Designing a minibinder against a Haloprofundus cupin domain protein

The binder covered a mixed surface on a cupin domain-containing protein from Haloprofundus: a short helix bearing tyrosine and histidine, neighbouring strands, and loops rich in charged residues. All structures and binding outcomes described here were computed, not measured.

Target sequence: MYSRINLADVDAHEADVADAHVKPVGYHLRPAQMRPNVWTFERGESTPSHYQEQQEELYAVLDGRFEFRIEDETLELVPDDYVVVEPQARRRLTAVESGTVLVVGAPNVKDDGVVLDEE

Starting binder, 93 residues: MKKEDLTKEELEALKKVEVWTSYDEFQSGPLGKLYKIMGELADYVKTDKVDLEKVKEKIAKYANELKDSKEAYELFLDFAKDVLEFVKLRQKR

Backbone model:
């Protein structure tokens, strides 16, 4: 069995915890083991600095250009860049150019993100 | 209800319901309302005594509360199918 959706058919919603929008593809695909979301950013929009307690996360840039601060390193990401971030690593994603990023976390656990008290 | 008392088929159906309730990305707006409603119905069907007709009544009421958002309404109907699958298995016993 499988599930499928085209991103064009998924509405974007304002994120509760980030200056960005989220297309909740996981609601439509319903994977048991993963938490997939597609984040959309306007230029300058950013996630907070945060980490995940349990989830390992795959980030894949679909469009745009991003600055990805992970601990004390900063990466510049363009379409077709892929990054895996281990749990506990502090990270912040910022759009240098408007774009979209696929983020897939695993295992599927709720209440996993921890927002850090920063700029 | 105790999960250890469920058949393998019932447990598999319940896992589908629980996957739906794991999606907590939104706490406001139409998807926040959907999240709250899915949690309420999932909690109800996990009780020791579940009445299929009562579940159908709750589904109809909740669907009406979501009708102004096509996305939330359609997601709820898909969730309701998984809920009904679980409840019907429980009713066979």
């Amino acid at each position: 069995m499988y599930s499928r959706i085209n991103l064009a058919d998924v509405d974007a919603h304002e994120a509760d915890v980030a200056d960005a929008h989220v297309k909740p593809v996981g609601y439509h695909l319903r994977p048991a083991q993963m938490r997939p979301n597609v984040w959309t950013f306007e230029r300058g929009e950013s996630t907070p600095s945060h980490y995940q307690e349990q989830q390992e996360e795959l980030y894949a840039v679909l469009d745009g250009r991003f600055e990805f601060r992970i601990e004390d390193e900063t990466l510049e990401l363009v379409p077709d860049d892929y990054v895996v971030v281990e749990p506990q690593a502090r990270r912040r994603l910022t759009a240098v150019e408007s774009g979209t990023v696929l983020v897939v976390g695993a295992p599927n656990v709720k209440d996993d993100g921890v927002v850090l008290d920063e700029e | 209800m105790k999960k250890e008392d469920l058949t393998k088929e019932e447990l598999e159906a319940l896992k589908k319901v629980e996957v739906w309730t794991s999606y907590d990305e939104f706490q406001s707006g139409p998807l926040g309302k959907l999240y709250k409603i899915m949690g309420e119905l999932a909690d109800y069907v996990k009780t020791d005594k579940v009445d299929l007709e009562k579940v159908k009544e709750k589904i109809a009421k909740y669907a009406n509360e979501l009708k102004d958002s096509k996305e939330a309404y359609e997601l709820f109907l898909d969730f309701a199918k998984d809920v009904l699958e679980f409840v019907k298995l429980r009713q066979k016993r």

Each variant was made from the best design so far, called the reference, and compared with it.

1. Glutamine in place of Tyr23, with lysine in place of Tyr35, was predicted to be harmful. In the binder's first helix, Gln23 still lay against target Gly26 and Tyr27 but lost the ring's contact with Arg30. In the second helix, Lys35 gave up a hydrogen bond to target Lys110. Either loss could have mattered.

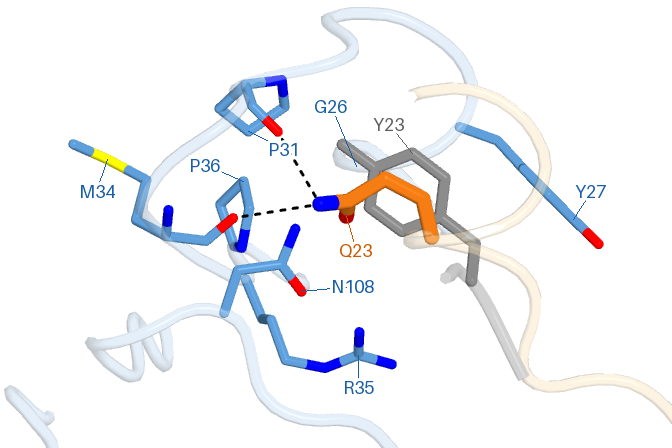
Glutamine (orange) in place of Tyr23 (gray), with target residues including Gly26, Tyr27, Pro31 and Met34 in blue. Throughout, dashed lines are the polar contacts of just the one model drawn; the text follows the consensus of the predictions, so the two can differ.

2. Tyrosine in place of Gln27 was predicted to be helpful and was carried forward. The glutamine, in the loop after the first helix, had made a backbone hydrogen bond to target Asp16. The new ring nestled among the target's His13, Val22, Pro24 and Tyr27, while binder Phe26 took up backbone bonding with Asp16. Covering this aromatic and nonpolar patch probably explained the gain.

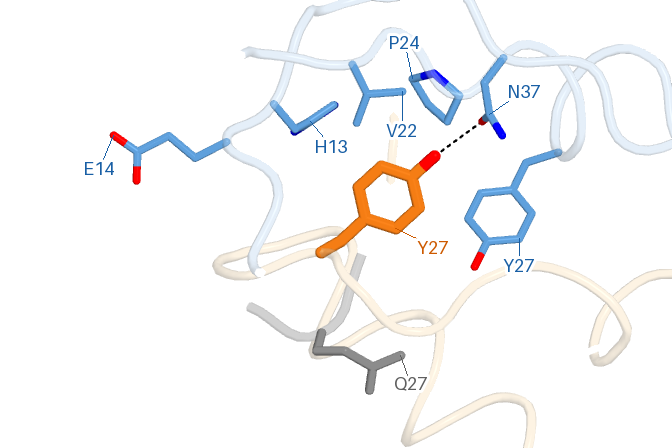
Tyrosine in place of Gln27 near target His13, Val22, Pro24 and Tyr27, with the old binder laid onto the new pose.

3. Arginine in place of Tyr35 and lysine in place of Glu71 were together predicted to be very harmful. Arg35 lost target Lys110 and only grazed target Tyr27. In the fourth helix, Lys71 removed a like-charge pairing with target Asp11 but forfeited hydrogen bonds to His13 and His28. Those bonds may have outweighed the repulsion, although neither change was isolated.

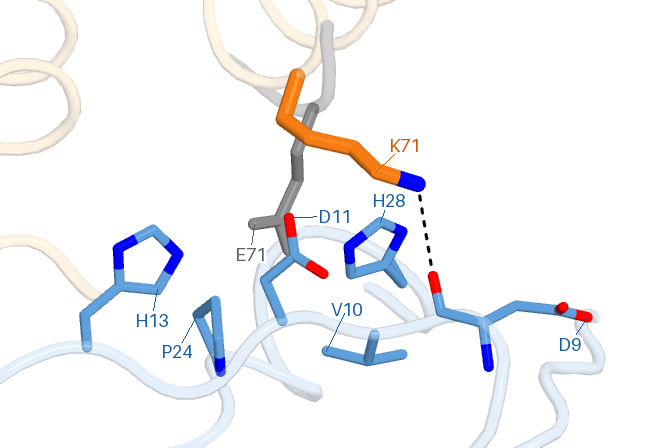
Lysine in place of Glu71, beside target Asp11, His13 and His28.

4. Glycines in place of Ser22 and Asp24 were predicted to be helpful, and both entered the reference. Position 22, in the first helix, lost hydrogen bonds to target Arg35 and Asn108, and loop position 24 lost a salt bridge to Arg35 and a bond to Asn37. However, binder Val19, Trp20 and Tyr23 gained contacts with target Asn108, Tyr27 and Arg30, respectively. Glycine's small size and backbone freedom may have let the segment settle better.

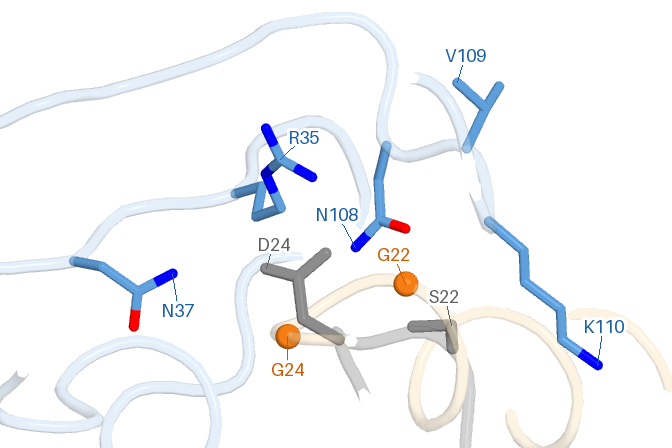
Glycines in place of Ser22 and Asp24, near target Arg35, Asn37 and Asn108.

5. On its own, glutamine in place of Tyr23 was predicted to be harmful. It hydrogen-bonded to the backbone of target Pro31 and Met34, but lost the tyrosine's packing and hydrogen bond with Arg30 and its backbone bond to Asn37. The site seemed to prefer a broad ring with a polar tip to a flexible amide.

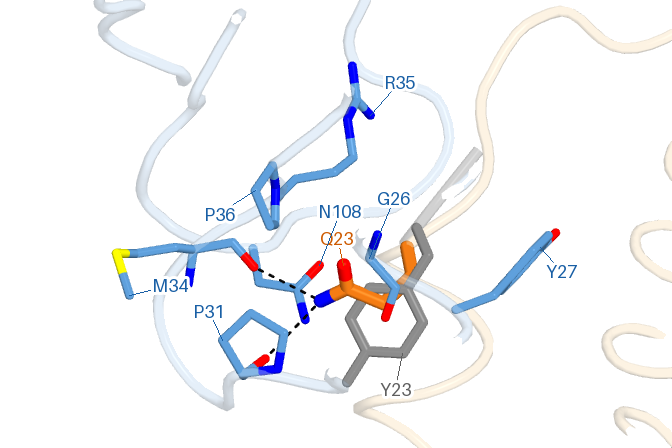
Glutamine in place of Tyr23, among target Gly26, Tyr27, Pro31 and Met34.

6. A variant with leucine in place of Gly24 and asparagine in place of Glu71 was predicted to be very harmful. Gly24 had bonded through its backbone to target Tyr27, and Glu71 had hydrogen-bonded to His13 and His28. The new binder could not be placed reliably, so loop crowding and lost histidine bonds remained guesses.

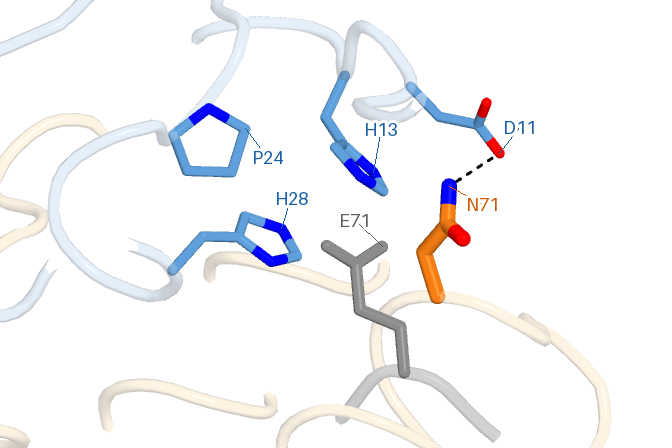
Asparagine in place of Glu71, with target Asp11, His13 and His28.

7. Lysine in place of Tyr35, now alone, was predicted to be helpful and was kept. The tyrosine had rested against target Lys110 and hydrogen-bonded to Asp111. Lysine formed a salt bridge with that aspartate, plausibly a better match for its charge. In hindsight, this pointed to Gln23 as the likelier problem in the first variant.

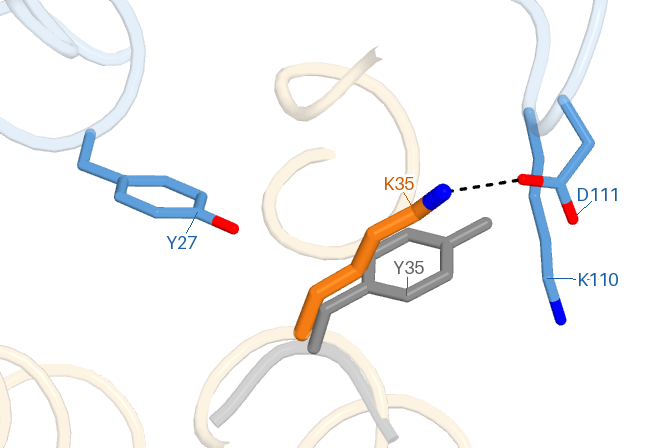
Lysine in place of Tyr35, near target Tyr27, Lys110 and Asp111.

8. Asparagine in place of Val19, paired with proline in place of Phe26, was predicted to be helpful, giving a new reference. In the first helix, Asn19 exchanged packing against target Ala32 for a hydrogen bond to its backbone. Pro26 retained target Asp16 and Val17 but shed the phenylalanine's contacts with Trp39, Pro48, His50 and Val115. The new bond, a stiffer loop, or both may have compensated.

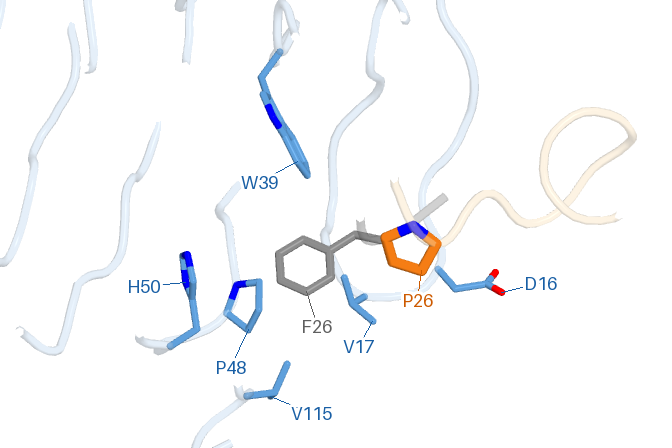
Proline in place of Phe26, with target Asp16, Val17, Trp39 and His50.

9. Serine in place of Gly24 plus arginine in place of Tyr27 was predicted to be very harmful. Ser24 lost the glycine's backbone bond to target Arg35. Arg27 formed a salt bridge with target Asp111 but abandoned the ring's contacts with target His13, Val22 and Tyr27. Uncovering that patch was a plausible cost, though the serine may have contributed.

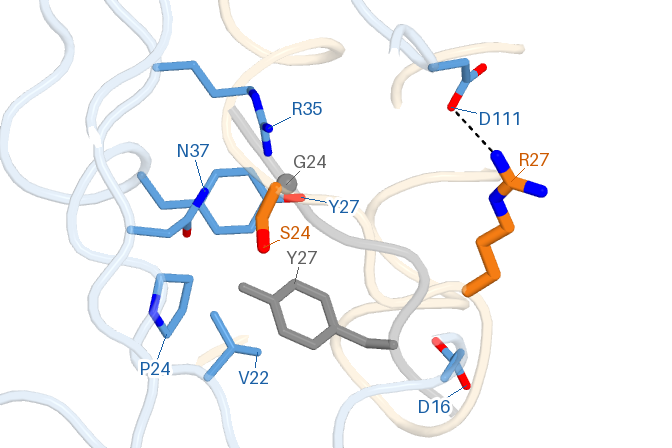
Arginine in place of Tyr27 and serine in place of Gly24, near target Val22, Tyr27, Arg35 and Asp111.

10. A single change, glutamate in place of Met38, was predicted to be very harmful. This second-helix methionine had leaned on target Tyr27, and the variant gave no trustworthy bound arrangement. A carboxylate is costly to shield from water, which probably made it a poor substitute beside the ring.

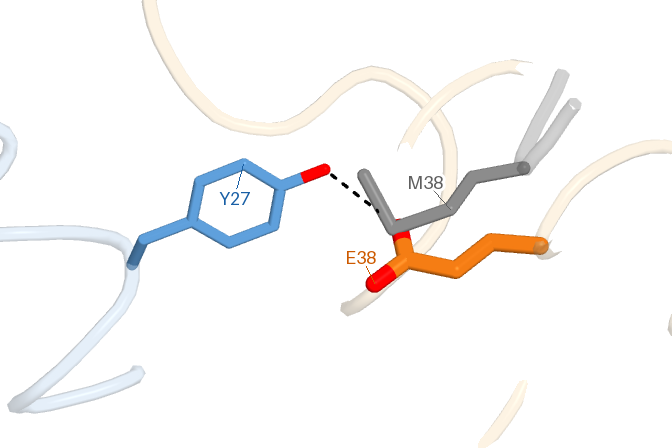
Glutamate in place of Met38, with target Tyr27.

11. Aspartate in place of Asn19 and glutamine in place of Pro26 were predicted to be harmful. Asp19 lost the bond to the backbone of target Ala32, consistent with its lacking an amide donor. Gln26 gained a hydrogen bond to target Asp111 but left Val17 and presumably loosened the loop. Their effects could not be separated.

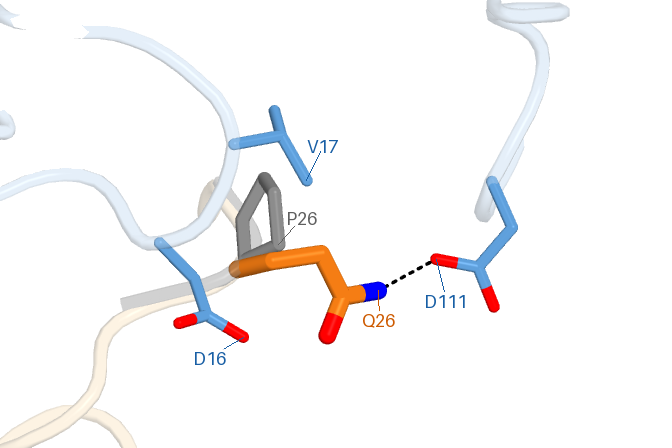
Glutamine in place of Pro26, near target Asp16, Val17 and Asp111.

12. Combining glutamate in place of Lys15 with arginine in place of Glu71 was predicted to be very harmful. Lys15, in the first helix, had only brushed target Ala32, whereas Glu71 had hydrogen-bonded to His13. That made position 71 the likelier cause, but no dependable pose emerged to check the idea.

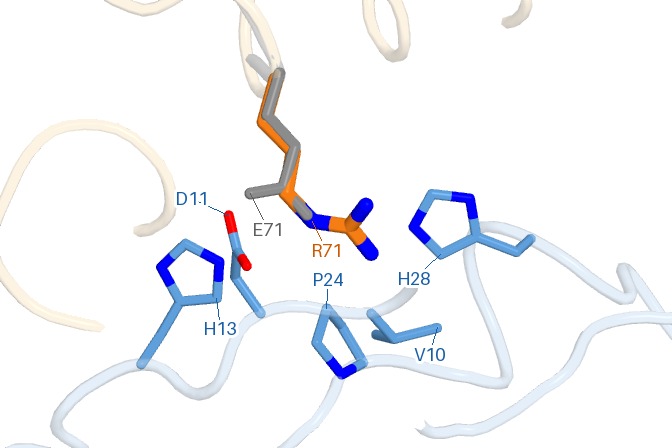
Arginine in place of Glu71 near target Asp11, His13 and His28, with the variant laid onto the reference pose.

13. Glutamine in place of Gly24, alongside proline in place of Leu31, was predicted to be very harmful. Position 24 traded its backbone bond to target Arg35 for contact with Lys110. Position 31 kept target His13 but lost Pro24, and binder Asn19 lost its hydrogen bonds to the target. Proline may have distorted the second helix, or glutamine may have displaced the loop.

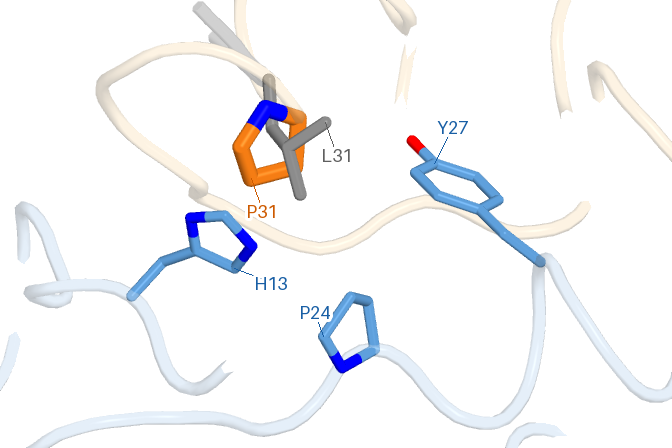
Proline in place of Leu31, beside target His13, Pro24 and Tyr27.

14. Isoleucine in place of Glu25 was predicted to be harmless but no real improvement, so the reference stood. The loop glutamate's salt bridge to target Arg35, hydrogen bond to Asn37 and contact with Trp39 disappeared, while isoleucine sat against Ala15 and Val22. Nonpolar contact apparently made up for the polar bonds.

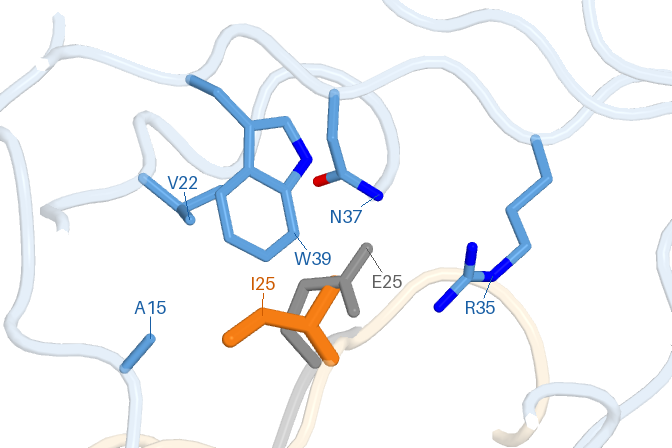
Isoleucine in place of Glu25, among target Ala15, Val22, Arg35, Asn37 and Trp39.

15. Proline in place of Asn19, with leucine in place of Ser28, was predicted to be very harmful. Pro19 kept the backbone bond to target Asn108 but lost the bond to Ala32. In the loop, Leu28 kept its backbone pairing with target Glu14 and added packing against Glu14 and Asp16. These modest differences did not explain so large a drop.

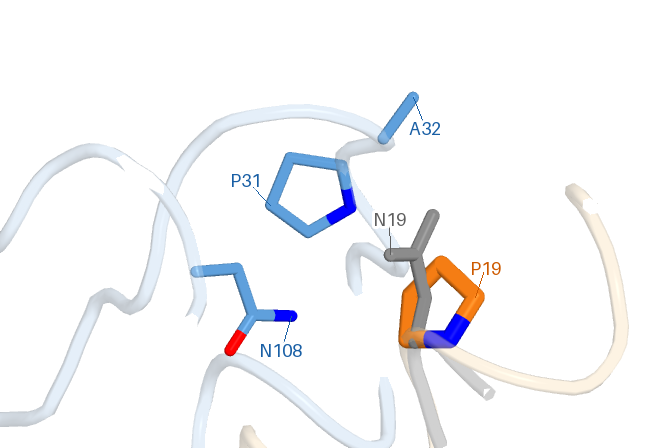
Proline in place of Asn19, near target Pro31, Ala32 and Asn108.

16. Alanines in place of Pro26 and Leu75 were predicted to be very harmful. Ala26 still bonded to the backbone of target Asp16 but no longer reached Val17, and Ala75, in the fourth helix, lost target Tyr27. Binder Ser28 also lost its pairing with target Glu14. Reduced nonpolar contact at either site could have been responsible.

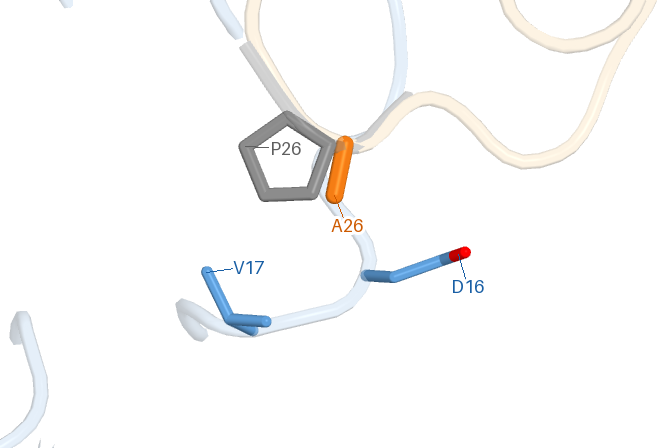
Alanine in place of Pro26, beside target Asp16 and Val17.

The best design was variant 8, predicted to bind far better than the start. It carried Asn19, Gly22, Gly24, Pro26, Tyr27 and Lys35.

Final sequence: MKKEDLTKEELEALKKVENWTGYGEPYSGPLGKLKKIMGELADYVKTDKVDLEKVKEKIAKYANELKDSKEAYELFLDFAKDVLEFVKLRQKR

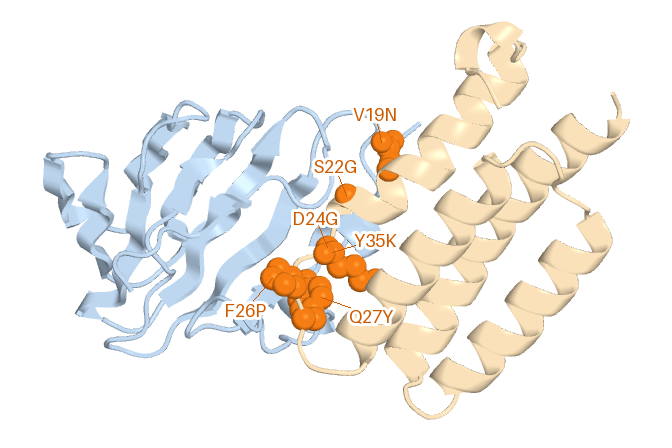
The final complex, with the target pale blue, the binder pale orange and side chains that differ from the start as orange spheres.

Overall, the predictions favored surrounding the target's Tyr27 with aromatic and nonpolar side chains, here binder Trp20, Tyr23, Tyr27, Met38 and Leu75. Single changes supported tyrosines at 23 and 27, methionine over glutamate at 38, and lysine at 35 facing target Asp111. Binder Leu31 covered target His13 and Pro24, and binder Asp78, never varied, formed a salt bridge with target Arg30. Position 25 accepted either glutamate or isoleucine.

Less certainly, because the evidence came from paired changes, the predictions favored an amide at 19, glycines at 22 and 24, proline at 26, and glutamate at 71 beside target His13. They argued against losing either tyrosine ring or putting an acid at 38 and, more tentatively, against a side chain at 24, proline at 19 or 31, a positive charge at 71, or a small residue at 75.